Scientist: The target is a bacterial protein-tyrosine-phosphatase, with this sequence: MNILIVCTANINRSYMAERILKGHLKKGGEKHIHVSSAALLDMKGADADPVAAGLLMENGYDGSGHRSSFLTDRQIDQADLILVMENSQKRLVLDRFPKADGRVRLLKSYSENYSDADPDIQDPYRMSIYHYRVCFSEIYLSVQGLLESLSKRGQR

The starting minibinder has 65 residues: MSAFEELKELAFFLIKFFREDYDDLGEEEREKASRLIQAMIRRLQRFEENGENPENPLEFFAELA

Where does it sit?

Colleague: Two binder helices lie against the target helix that includes Tyr130, Arg133 and Tyr140, with the second also reaching a target loop around Glu112. All structures and binding effects here are computed rather than measured, and may be mistaken.

Scientist: What does L14V+R42I do?

Colleague: It is predicted to be neutral, so the start remains our baseline, the best design so far. In the binder's first helix, Val14 only grazes target Arg133, where leucine packs. In the second, Ile42 rests against target Glu112, replacing a hydrogen bond to its backbone.

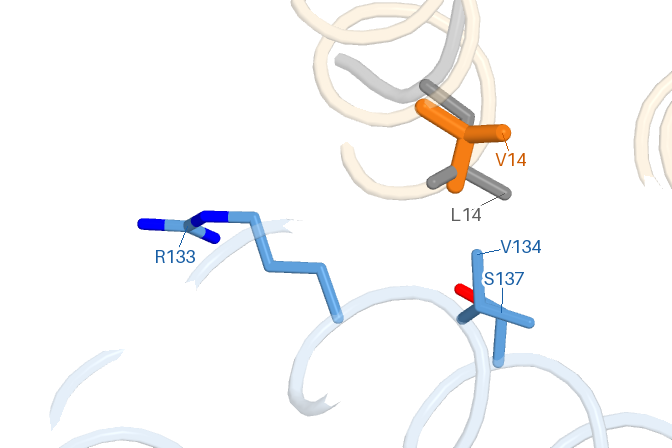
L14V is shown with the old side chain gray, the new one orange, and target Arg133, Val134 and Ser137 blue. Only one of the repeated predictions is pictured each time, with dashes for its possible hydrogen bonds; the text counts only contacts that most of the models share.

Scientist: And A33V+L36F?

Colleague: Predicted affinity is much lower. In the baseline, binder Leu36 fits against target Asn113, Val134 and Glu138, while binder Ala33 brushes target Tyr130. The larger side chains may crowd the second helix's interface, but the variant cannot be placed reliably, and neither mutation is isolated.

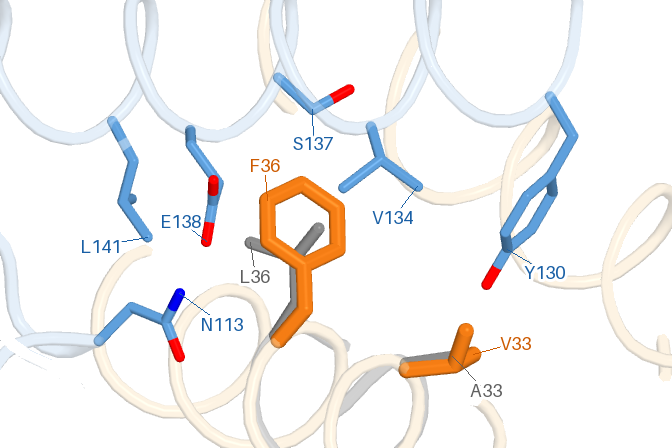
A33V+L36F is laid onto the earlier pose, near target Asn113, Tyr130, Val134 and Glu138.

Scientist: What about L10I?

Colleague: That is computed to be strongly favorable and becomes the baseline. Ile10, in the first helix, keeps leucine's contacts with target Phe136 and Tyr140 and adds Ser137. Farther along, binder Phe18 and Asp21 now meet target Tyr130. Branching nearer the backbone may seat the helix better.

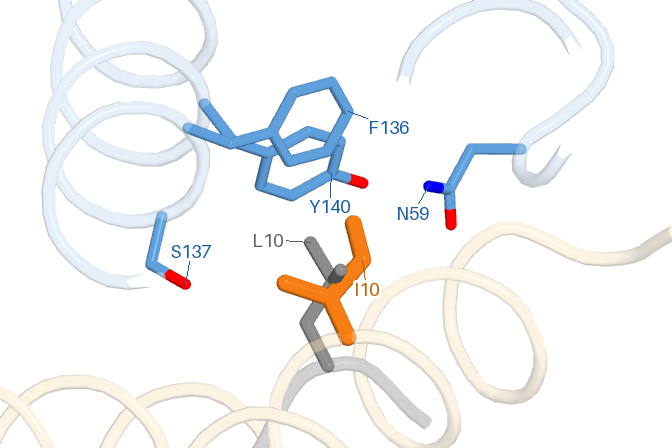
L10I is shown with target Phe136, Ser137 and Tyr140.

Scientist: How does E6L fare?

Colleague: It is predicted to be highly deleterious. Glu6, early in the binder's first helix, hydrogen-bonds to target Tyr61 and Tyr140, which a leucine side chain cannot do. This baseline may depend on those bonds, though the variant has no dependable pose to inspect.

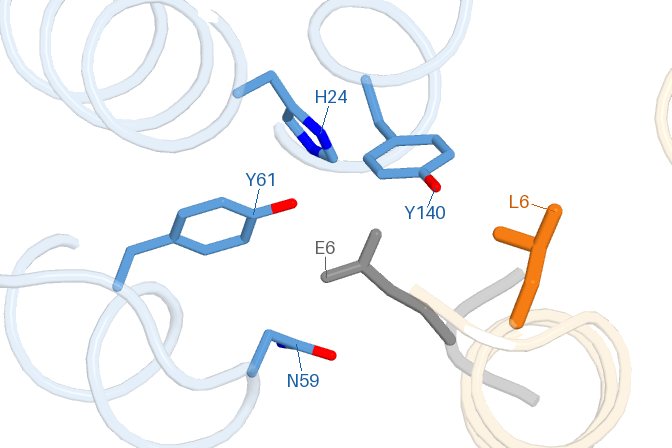
E6L is laid onto the earlier pose, beside target Tyr61 and Tyr140.

Scientist: What happens with I10Y+F13W?

Colleague: Predicted affinity is far lower. Binder Tyr10 gains a hydrogen bond to target Ser137, and Trp13 keeps phenylalanine's contact with target Arg133, but binder Glu6 loses its bonds to the target tyrosines. The extra bulk may displace the helix.

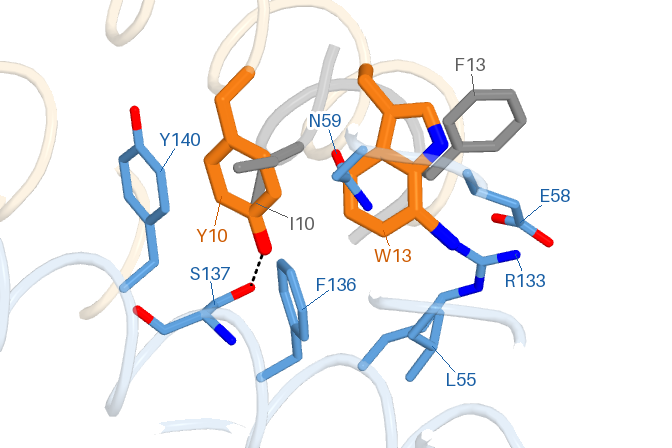
I10Y+F13W is shown with target Arg133, Phe136, Ser137 and Tyr140.

Scientist: And R43E?

Colleague: This is computed to be very unfavorable, with no reliable placement. Arg43, in the binder's second helix, forms salt bridges with target Glu112 and Glu148. Reversing its charge probably turns attraction into repulsion.

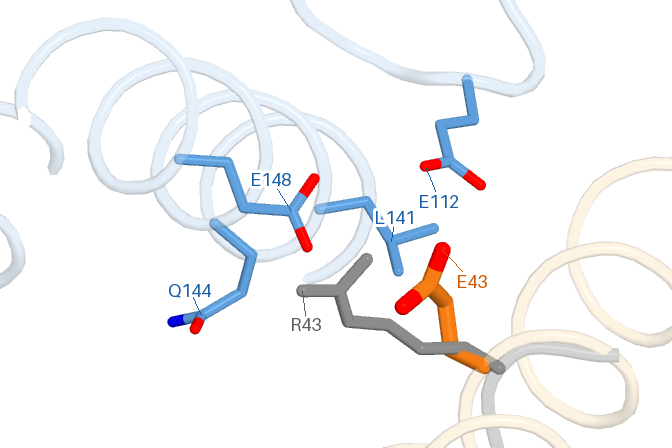
R43E is shown with target Glu112, Gln144 and Glu148.

Scientist: What does E6M+L25G give?

Colleague: Much lower predicted affinity, and an uncertain pose. Methionine cannot reproduce binder Glu6's hydrogen bonds, and glycine removes the binder loop side chain that rests on target Tyr130. Either loss could matter.

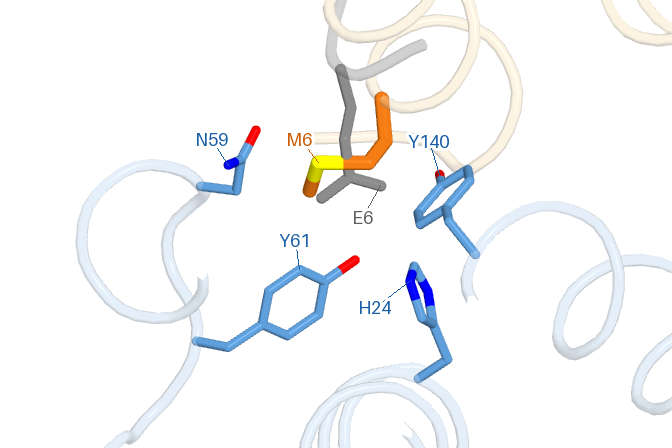
E6M is shown with target His24, Asn59, Tyr61 and Tyr140.

Scientist: How about L25E+K32Q?

Colleague: The pair is predicted to be strongly deleterious. Binder Glu25 still touches target Tyr130, but puts a charge where leucine offers a nonpolar surface. In the second helix, Gln32 loses lysine's salt bridge to target Asp118, and binder Glu29's hydrogen bond to target His131 also disappears. Their separate costs are unknown.

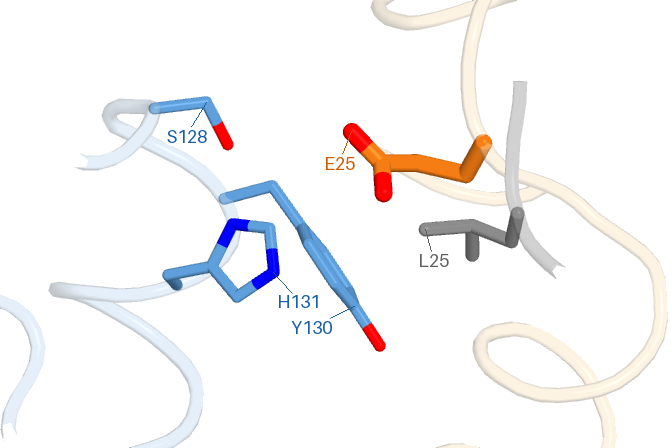
L25E is shown with target Ser128, Tyr130 and His131.

Scientist: What about D21F+E52D?

Colleague: Predicted affinity is higher, and both mutations join the baseline. Late in the first helix, Phe21 trades aspartate's hydrogen bond to target Ser128 for packing across Ser128, Ile129 and Tyr130. An aromatic ring plausibly suits that largely nonpolar patch. Binder loop residue 52 makes no lasting target contact in either form, though it could still contribute.

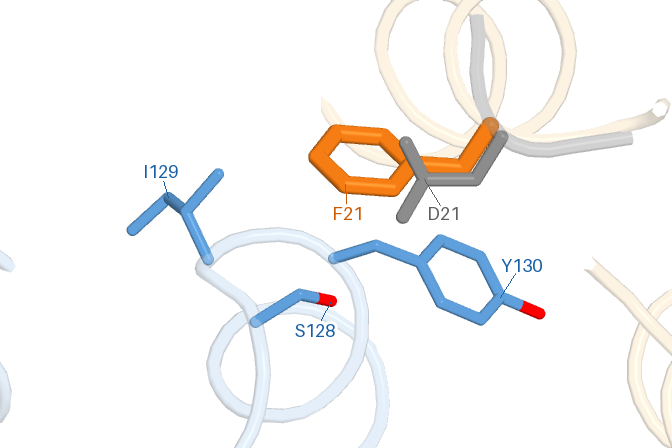
D21F is shown with target Ser128, Ile129 and Tyr130.

Scientist: And E6L+I37M?

Colleague: This variant is predicted to be neutral and is not kept. Binder Leu6 packs against target Asn59, Tyr61 and Tyr140 in place of glutamate's hydrogen bonds, while position 37 in the second helix stays off the target. Perhaps the baseline's added packing now makes those bonds dispensable, or Met37 compensates indirectly.

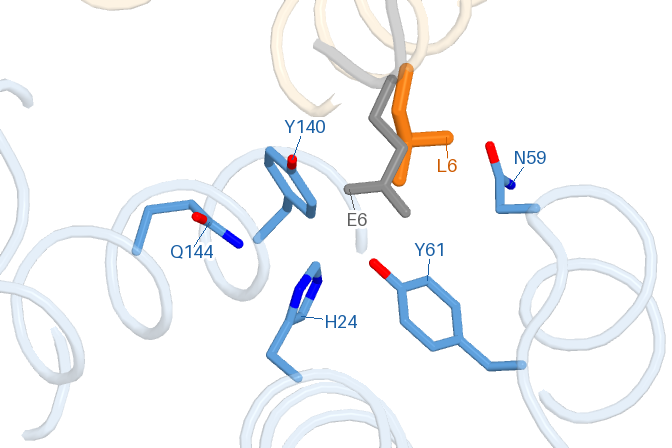
E6L is shown with target His24, Asn59, Tyr61 and Tyr140.

Scientist: How does A39S fare?

Colleague: It is computed to be strongly unfavorable. Ala39, in the binder's second helix, nestles against target Glu112 and Asn113. Serine holds no steady contact, and the binder adopts a different pose. A hydroxyl may be awkward to accommodate there in this baseline.

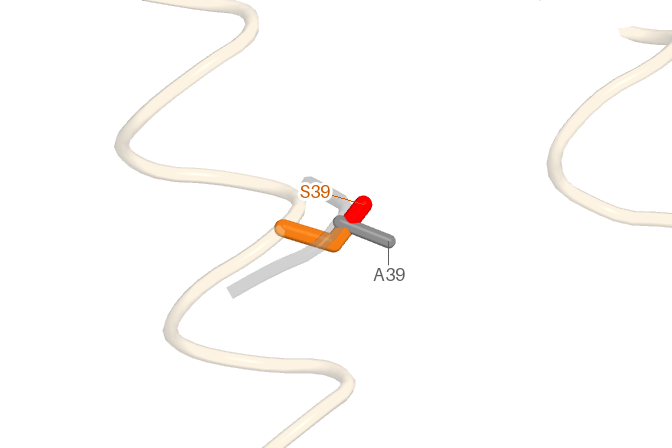
A39S is shown with the old binder laid onto the new pose and no target residue close enough to draw.

Scientist: What does E29D do?

Colleague: Predicted affinity is far lower. Glu29, early in the binder's second helix, hydrogen-bonds to target His131, whereas Asp29 makes a backbone hydrogen bond with target Tyr130 instead. Since the charge is unchanged, the shorter reach is the likely problem.

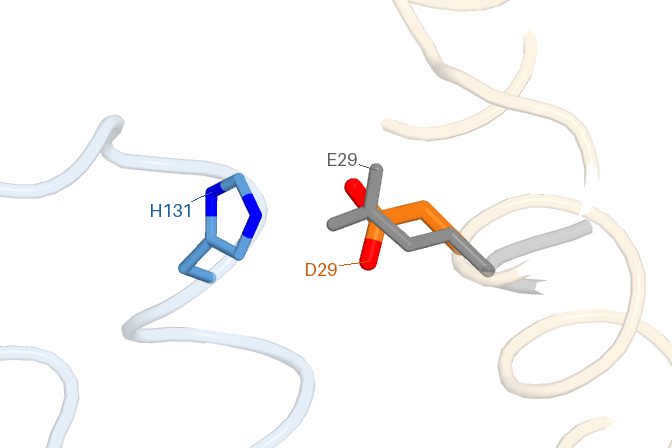
E29D is shown with target His131.

Scientist: And E6L+E9K?

Colleague: That is predicted to be beneficial and becomes the baseline. Binder Leu6 again exchanges hydrogen bonds for packing against target Asn59, Tyr61 and Tyr140. One helical turn along, Lys9 hydrogen-bonds to the backbone of target Glu58, whereas binder Glu9 has no steady partner. A positive charge may suit that acidic neighbor, but no variant tests E9K alone.

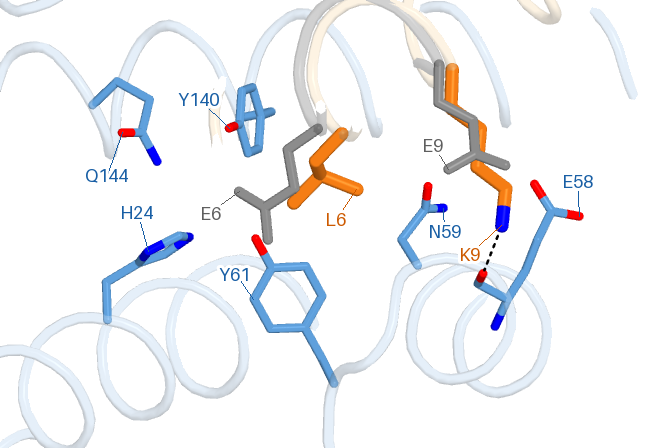
E6L+E9K is shown with target Glu58, Asn59, Tyr61 and Tyr140.

Scientist: What happens with L14F+A39S?

Colleague: Predicted affinity is about the same, so the baseline stands. Binder Phe14 adds target Tyr130 to leucine's contacts with Arg133 and Val134, while binder Ser39 only skims the loop that alanine packs against. The gain may offset the loss, or this baseline may tolerate serine better.

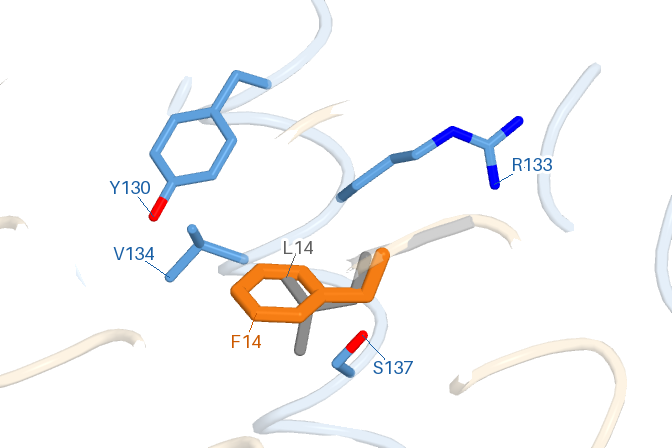
L14F is shown with target Tyr130, Arg133 and Val134.

Scientist: What about K32R?

Colleague: It is predicted to be neutral and is not carried forward. Arginine preserves lysine's salt bridge to target Asp118, though it also approaches the target's positively charged Lys108.

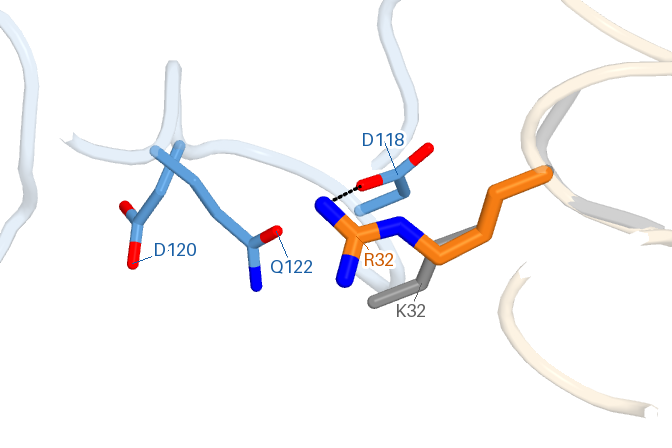
K32R is shown with target Asp118, Asp120 and Gln122.

Scientist: And K32R+N53D?

Colleague: Predicted affinity is essentially unchanged, and the baseline stays. Binder Arg32 again pairs with target Asp118, suggesting that either positive side chain serves. Binder loop residue 53 has no persistent target contact before or after.

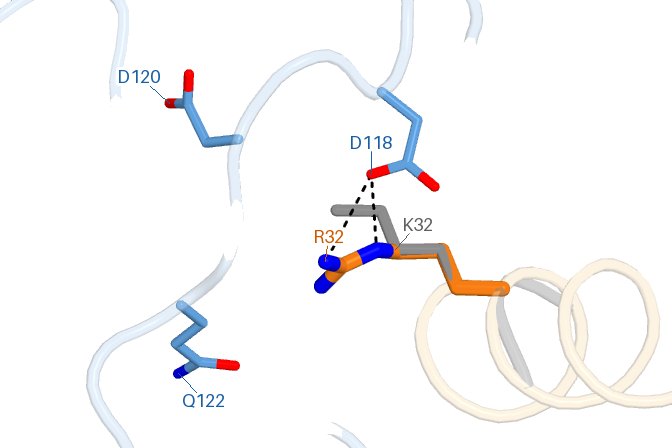
K32R is shown beside target Asp118, Asp120 and Gln122.

Scientist: Which design is best overall?

Colleague: The one carrying E6L+E9K+L10I+D21F+E52D, with a confidently modelled interface and much higher predicted affinity than the start: MSAFELLKKIAFFLIKFFREFYDDLGEEEREKASRLIQAMIRRLQRFEENGDNPENPLEFFAELA

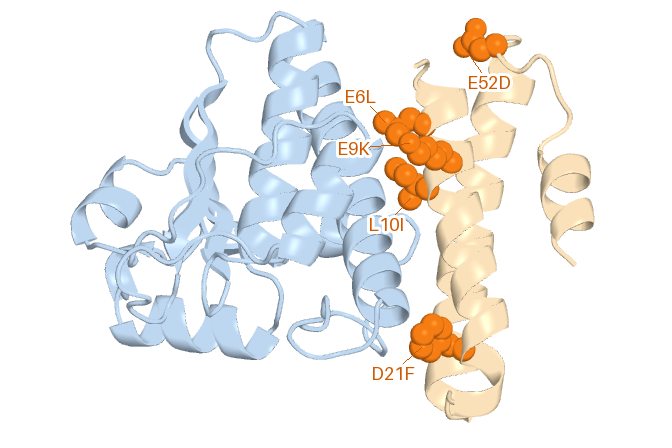
The whole final complex is shown with the target pale blue, the binder pale orange, and side chains that differ from the start as orange spheres.

Scientist: So what does this target want from a binder?

Colleague: The predictions favor a nonpolar face on the binder's first helix: Ile10 against target Phe136, Ser137 and Tyr140, and Phe13 and Leu14 along target Arg133. Binder Phe17, Phe18, Phe21 and the loop's Leu25 gather around target Tyr130. Binder position 6 can take a hydrogen-bonding glutamate or, in the later designs, leucine, favored together with Lys9 reaching target Glu58.

On the binder's second helix, they favor Leu36, a small Ala39 and Met40 for packing, flanked by matched polar groups. These are a glutamate at 29 long enough to reach target His131, lysine or arginine at 32 for target Asp118, and arginines at 43 and 46 for target Glu112 and Glu148.

They argue against an acid at binder position 43 or a shorter one at 29. Paired mutations also caution against extra bulk around 10 and 36, and against giving up Leu25 or the positive charge at 32. Leu6 and Ser39 call for care, since each is predicted to be very costly in one setting and acceptable in another.